# Tuning a minibinder against an Enterococcus YozE SAM-like protein

The target is a YozE SAM-like domain-containing protein from Enterococcus, or possibly one domain of it.

Target sequence: MQFKEFQEWLETNSTSKEVFLSKWSESQAEKNKKRQPKKRWDEKKVLRSGTEEWKRAVTGAYEKIKAQKGVPKFNGYQIWTDFIDEIGFVEMFDDSINELEFE

Starting minibinder sequence: MLSKKEKRVELEEKAKRILKKAKEKGKMDIRIIFAVAMFYPPANGLLEKARKGELSDEEKIELIRKAFERASKNPKAVKHLERVLVLASQ

Predicted structure:
């Protein structure tokens, strides 16, 4: 699969994006309490930065699957989704996000 | 306080319990070795062997032990590895 295809698939087949962004928002809310009022992050900045961090997490997952299956010219979707199901990847990824603590 | 040898034995026994559980649940070795590879990168080179069932029990025990040994630098990493291995063996 290509990265964009994998990201869309993962976001459809896992609820971890919502969990991730919720944890990021909570972390930034705690940091805002310590920031000077002029330096606080608004909701738009929190969401934008969280989306960037989420993309980095998805990139890490993508590279792990790519290291095992490559990016096949044909049947890449089936090759990747079969492997992902075989190893229980989504369960492990979801657990990693559930256990995640931001600074 | 555990000696280096006693800690090694403790980790080997933990690995045996994980592998026994996975076997009882009918879970393929590749699930365990992929979880190991999240914490011990050299295991990535063994995923195809694991998928084919070509790893010995001794090899699997050692890989799990290495993952715990590498994770032991951080208590949160140890807990995370334990949870992921439970998921892989269920």
């Amino acid at each position: 699969m290509q990265f964009k295809e994998f990201q869309e698939w993962l976001e459809t087949n896992s609820t971890s994006k919502e969990v991730f962004l919720s944890k990021w928002s909570e972390s930034q809310a705690e940091k805002n309490k310590k920031r000077q009022p002029k330096k606080r992050w608004d909701e738009k900045k929190v969401l934008r930065s969280g989306t960037e961090e989420w993309k980095r997490a998805v990139t890490g997952a993508y590279e792990k699957i790519k290291a095992q299956k490559g990016v096949p010219k044909f049947n890449g979707y089936q090759i990747w989704t079969d492997f992902i199901d075989e190893i229980g990847f989504v369960e492990m990824f979801d657990d990693s996000i559930n256990e995640l603590e931001f600074e | 306080m555990l000696s280096k040898k006693e800690k090694r034995v403790e980790l080997e026994e933990k690995a045996k319990r994980i592998l026994k559980k996975a076997k009882e649940k009918g879970k393929m070795d590749i699930r365990i070795i992929f979880a190991v590879a999240m914490f011990y990168p050299p295991a990535n080179g063994l995923l195809e062997k694991a998928r084919k069932g070509e790893l010995s029990d001794e090899e699997k025990i050692e890989l799990i032990r290495k993952a715990f040994e590498r994770a032991s630098k951080n208590p949160k990493a140890v807990k995370h590895l334990e949870r992921v291995l439970v998921l892989a063996s269920q």

The site is mostly helical. The target's F83, I87, F89 and M92 offer a hydrophobic surface, accompanied by the polar K64, Q68, K69 and S96 and the acidic E86, E91, D95 and E99.

At the start, binder helix 2 lays I30, R31, F34 and M38 against the hydrophobic surface. Helix 3 sits by target Q68 and K69, while helix 5 meets target M92, D95, S96, E99 and E101. Each mutant is made from, and compared with, the best design so far, called the working design. All structures and outcomes here are computed predictions, untested by experiment.

## 1. R51V

Is the R51V mutant predicted to be a stronger binder than the working design?

Result: No, it is predicted to be much weaker. Binder R51, on helix 3, lies close to the like charge of target K69, so removing it might seem helpful. Yet with valine the binder cannot be placed reliably on the target. Arginine's reach or polarity may matter more than the repulsion, though its contacts do not explain the loss.

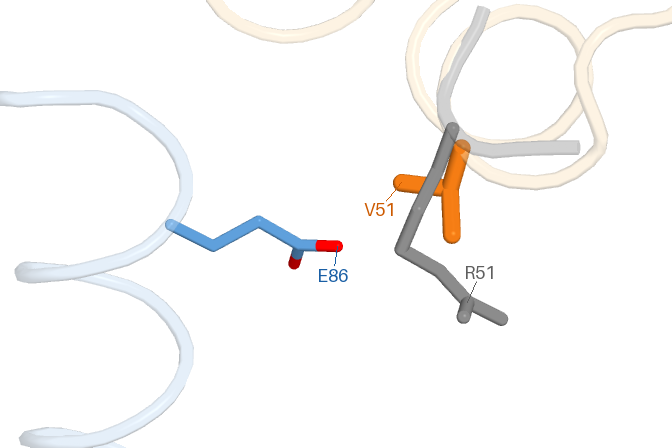
R51V laid onto the earlier pose, with the old side chain gray, the new one orange and target E86 blue. Each close-up shows one of several predicted models, with close polar atoms joined by dashes; only those that persist from model to model count as bonds in the text.

## 2. R31H

What consequence does R31H have for predicted binding to the target?

Result: Predicted binding becomes much weaker. Binder R31, on helix 2, rests against target I87, whereas the histidine mutant has no dependable bound arrangement. Arginine's long stem can cover a hydrophobic neighbour while its charge suits acidic surroundings. A shorter, mostly neutral ring probably does neither job as well.

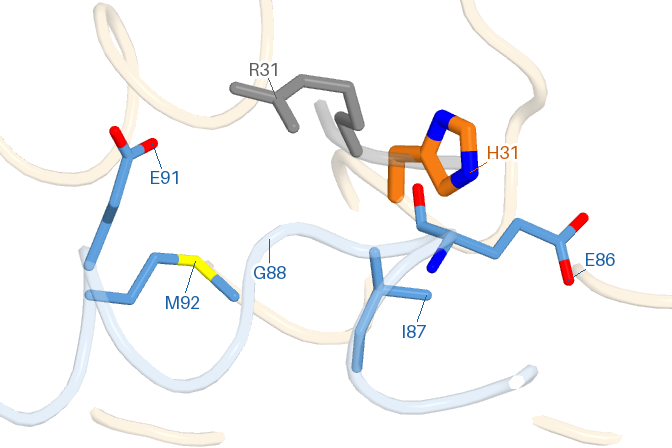
R31H with target E86, I87, G88, E91 and M92.

## 3. R83Y

What does R83Y do to the modelled binding?

Result: It severely impairs modelled binding. On helix 5, binder R83 lies against target D95 and E99 and forms salt bridges with both. Tyrosine has no positive charge to offer these carboxylates, which is a likely reason that the mutant finds no convincing fit.

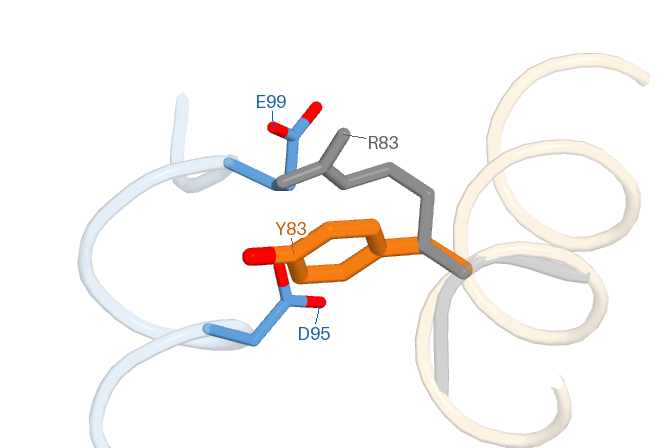
R83Y laid onto the earlier pose, beside target D95 and E99.

## 4. A35L

Is A35L expected to make the binder stick better to the target?

Result: No, it makes predicted binding worse. Binder A35, on helix 2, only grazes target M92, and a larger hydrophobic group could in principle close the gap. With leucine, however, the binder's placement becomes uncertain. Its shape may suit this space poorly in the current design.

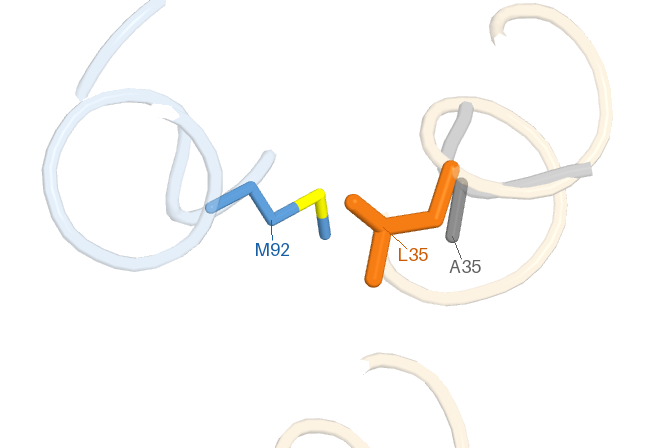
A35L laid onto the earlier pose, beside target M92.

## 5. M38E

Is the M38E mutant a weaker or stronger partner for the target?

Result: Much weaker, according to the prediction. Binder M38, on helix 2, makes a hydrophobic contact with target M92, and the glutamate mutant yields no trustworthy complex. A plausible cause is the cost of stripping water from a negative charge beside a nonpolar surface.

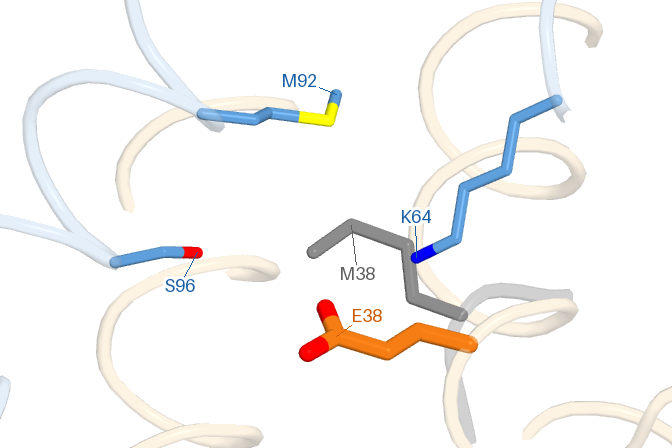
M38E laid onto the earlier pose, with target K64, M92 and S96.

## 6. A35F

Would the A35F mutant bind more weakly than the working design, or more strongly?

Result: More weakly, the prediction suggests. Where binder A35 just brushes target M92, phenylalanine leaves the binding arrangement unresolved. Its rigid ring may be hard to accommodate, and as with leucine, extra hydrophobic bulk alone is not enough.

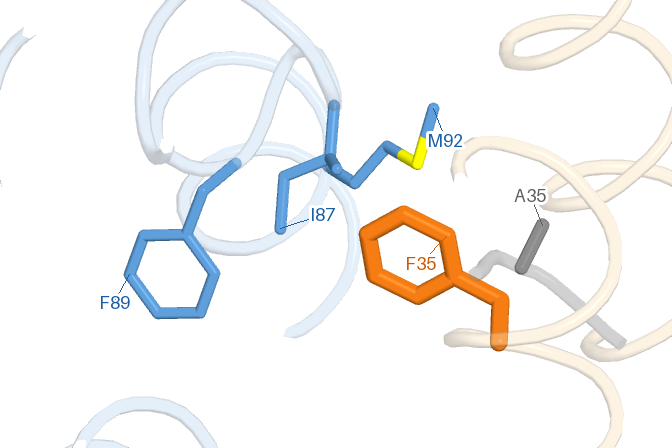
A35F with target I87, F89 and M92.

## 7. M38Q

Is the M38Q mutant computed to bind more strongly than the working design?

Result: No, its computed binding is about equivalent. Binder residue 38 trades methionine's contact with target M92 for glutamine's packing and hydrogen bond with target K64, perhaps an even exchange. Because glutamine is nearly the shape of glutamate, the earlier M38E loss probably reflects charge. The starting sequence remains the working design.

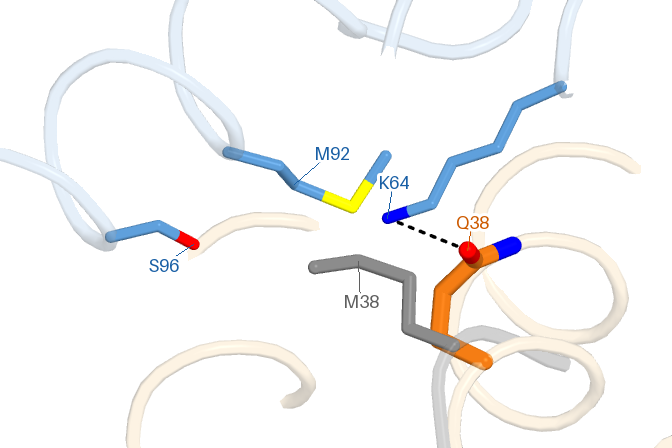
M38Q with target K64, M92 and S96.

## 8. V84L

What consequence does V84L have for predicted binding?

Result: Predicted binding becomes stronger. Binder V84, on helix 5, touches target M92. Leucine keeps that contact and also reaches target D95, suggesting that its extra carbon fills the space better. Binder M38 loses its contact with target M92, but the balance is favorable, and V84L joins the working design.

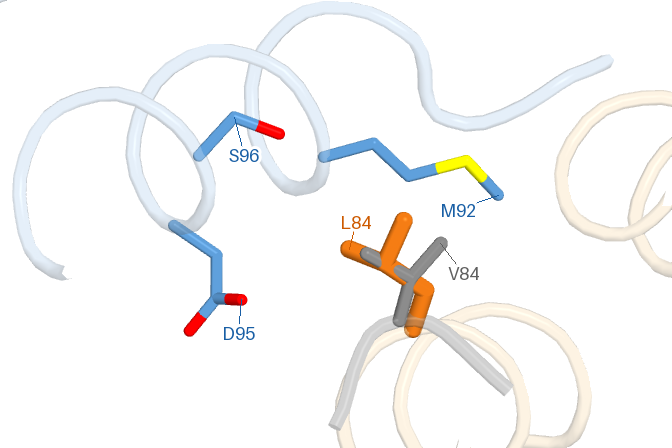
V84L with target M92, D95 and S96.

## 9. F34I

What does F34I do to the modelled binding?

Result: It greatly impairs modelled binding. Binder F34, on helix 2, nestles against target K64, I87 and F89, and with isoleucine no clear docking position emerges. Isoleucine is also hydrophobic, so the breadth and flatness of the ring are probably what this surface needs. F34 stays.

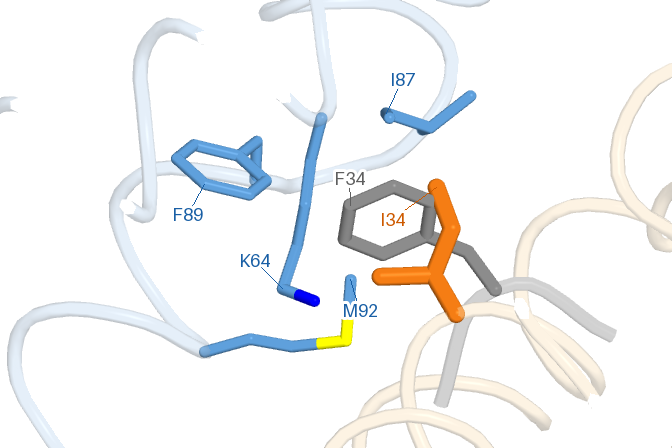
F34I with target K64, I87, F89 and M92.

## 10. A35I

Is A35I expected to make the binder stick better?

Result: Yes, it improves predicted binding. In the working design, binder A35 now sits against target M92, and isoleucine preserves that contact. Nearby, binder R31 gains a hydrogen bond to the backbone of target I87, and binder F34 gains contacts with target F83 and M92. Packing is lost between binder M28, H80 and R83 and target E86, S96 and D95, respectively.

Isoleucine branches closer to the backbone than leucine or phenylalanine and may seat helix 2 better. Those swaps were made before V84L, however, so shape may not be the only difference. A35I is carried forward with V84L.

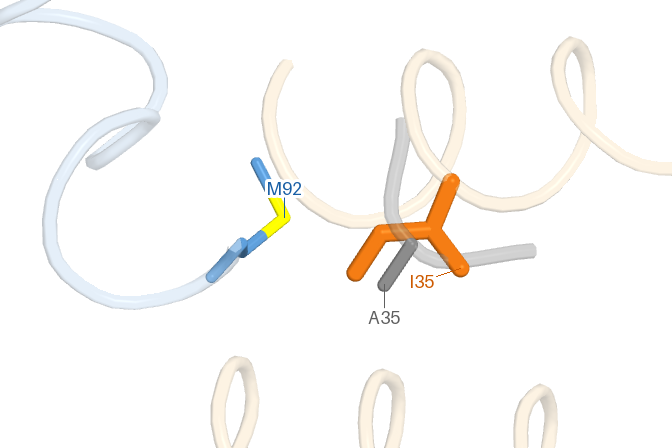
A35I with target M92.

## 11. N44D

Is the N44D mutant a weaker or stronger partner for the target?

Result: Far weaker, it appears from the prediction. Binder N44, on helix 3, forms a hydrogen bond with target Q68, while the aspartate mutant has no well-defined place on the target. Aspartate is similar in size, but its side chain is negative and cannot donate a hydrogen bond. Either difference could be responsible.

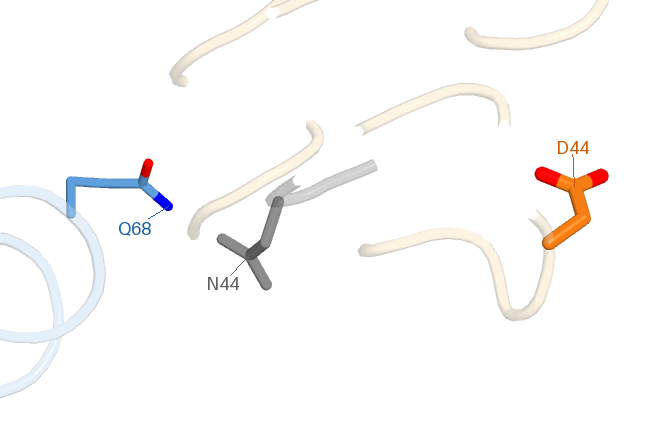
N44D laid onto the earlier pose, beside target Q68.

## 12. A50F

Would the A50F mutant bind more weakly than the working design, or more strongly?

Result: More weakly, as modelled. Binder position 50, on helix 3, makes no lasting contact with the target as either alanine or phenylalanine. Binder F34 even gains contacts with target K64 and I65, so the interface does not explain the decline. The large ring might disturb the binder's own packing, and A50 is retained.

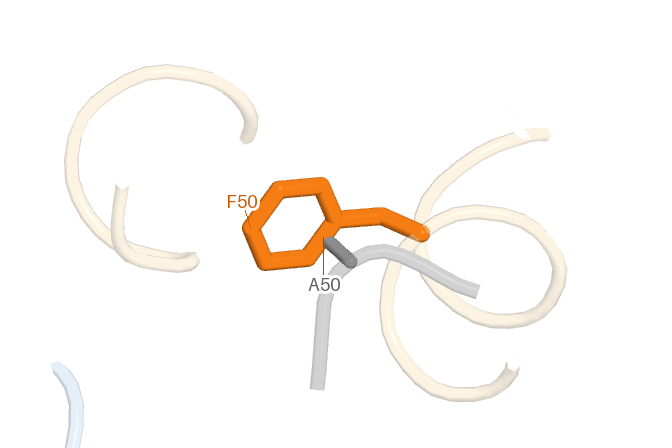
A50F, with no target residue close enough to draw.

## 13. K60V

Is the K60V mutant predicted to be a stronger binder than the working design?

Result: No, it is predicted to be roughly equivalent. Neither lysine nor valine at this position on binder helix 4 engages the target consistently. Binder L47 picks up a contact with target F83, without evident benefit, and the swap is not kept.

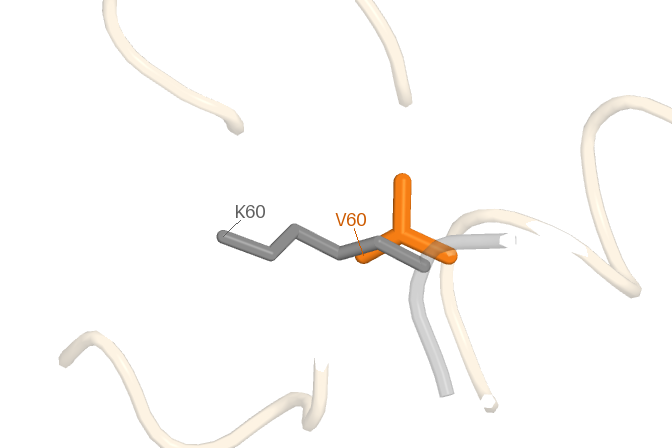
K60V, with no target residue near enough to show.

## 14. K21R

What consequence does K21R have for computed binding?

Result: Essentially none; computed binding is about the same. The swap preserves a positive charge on binder helix 1, where neither side chain has a regular partner on the target. The hydrogen bond from binder R31 to the backbone of target I87 disappears, which suggests that it is not decisive alone. The working design keeps K21.

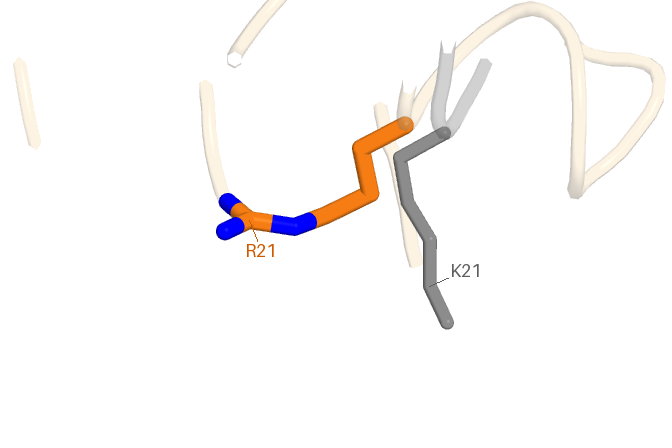
K21R, with no target residue within drawing range.

## 15. N44Q

What does N44Q do to the modelled binding?

Result: It leaves modelled binding about unchanged. Binder N44 forms a hydrogen bond with target Q68, and glutamine keeps a link to that residue through a backbone hydrogen bond. Set beside N44D, this suggests that a longer neutral amide is easier to accept here than a negative charge. N44 stays.

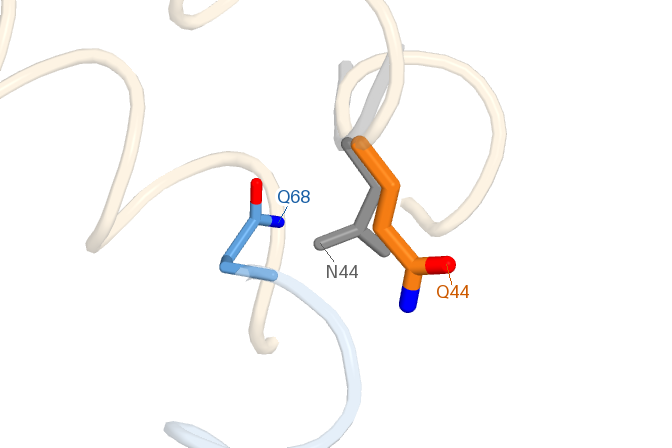
N44Q with target Q68.

## 16. F34I

With A35I now in place, is F34I expected to make the binder stick better?

Result: No, it makes predicted binding far worse. Binder F34 now covers target F83, I87, F89 and M92, and replacing it again leaves the complex without a reliable arrangement. The larger neighbour at binder position 35 apparently cannot make up for the missing ring.

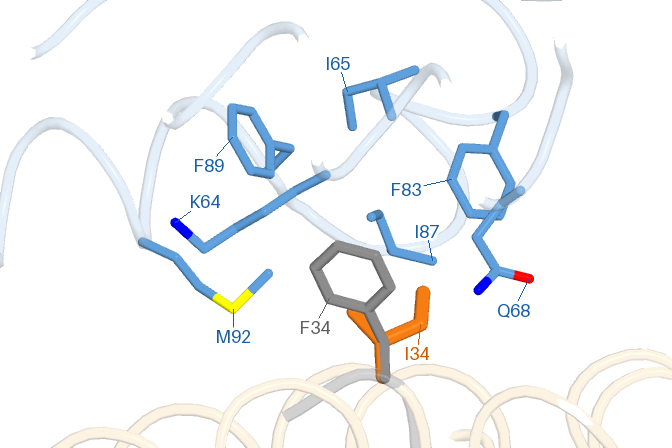
F34I laid onto the earlier pose, with target K64, I65, Q68, F83, I87, F89 and M92.

## 17. L47V

Is the L47V mutant a weaker or stronger partner for the target?

Result: Stronger, by the prediction. Binder L47, on helix 3, leans on target Q68, while the smaller valine touches both Q68 and F83 of the target. Binder F34 adds contacts with target K64 and I65, and binder R51 meets target E86. A shorter side chain may let the surfaces settle closer together. L47V joins the working design.

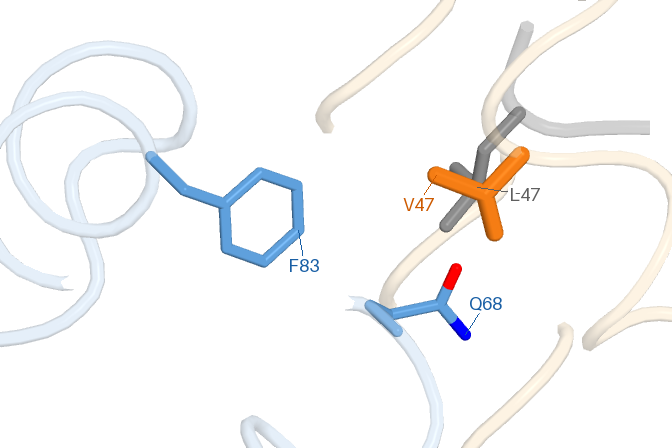
L47V with target Q68 and F83.

## 18. N44D

With L47V in place, would the N44D mutant bind more weakly or more strongly?

Result: Much more weakly, the prediction indicates. Binder N44 now holds target Q68 through both backbone and side-chain hydrogen bonds, and aspartate again gives no credible bound structure. The same loss with either leucine or valine at binder position 47 supports a local preference for a neutral amide. The swap is dropped.

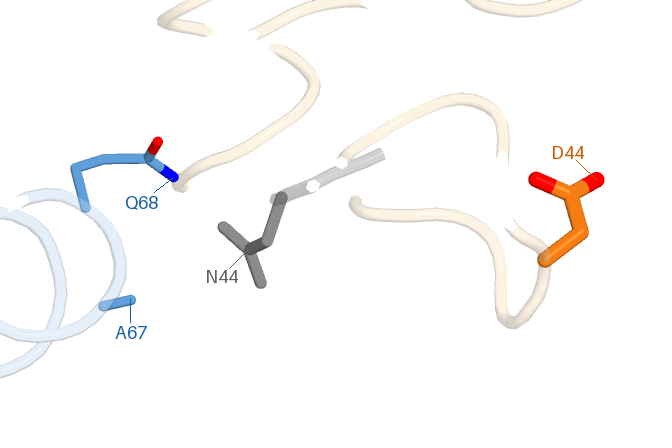
N44D laid onto the earlier pose, beside target A67 and Q68.

## The final design and what the target wants

The best design carries V84L, A35I and L47V. It is predicted to bind far better than the starting design, and its interface is modelled with confidence.

Final sequence: MLSKKEKRVELEEKAKRILKKAKEKGKMDIRIIFIVAMFYPPANGLVEKARKGELSDEEKIELIRKAFERASKNPKAVKHLERLLVLASQ

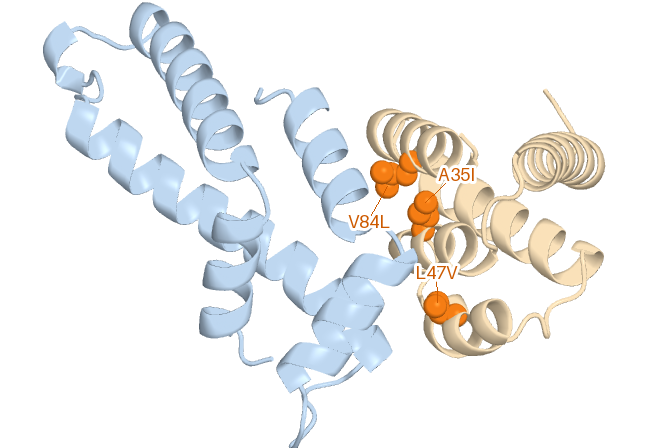
The whole final complex, with the target pale blue, the binder pale orange and the side chains that differ from the start as orange spheres.

The predictions favor a hydrophobic centre built on an aromatic ring at binder position 34, where phenylalanine spans target K64, I65, Q68, F83, I87, F89 and M92. Around it they favor closely fitted aliphatic side chains: binder I35 and L84 against target M92, and the compact binder V47 against target Q68 and F83. Binder I30 and L87 add packing, and binder H80 forms a hydrogen bond with target S96, though these positions were not varied.

Among the polar contacts, the predictions favor keeping the binder's arginines: R31 by target I87 and E91, R51 by target E86, and R83 paired with target D95 and E99. Binder position 44 does well with a neutral amide facing target Q68, and position 38 accepts methionine or glutamine.

On the binder, the predictions argue against negative charge at 38 or 44, trading the ring at 34 for isoleucine, and a bulky ring at 50. Leucine and phenylalanine at 35 are also disfavored, at least alongside V84. Overall, they favor side chains shaped to the local space, which means growing at some positions and shrinking at another.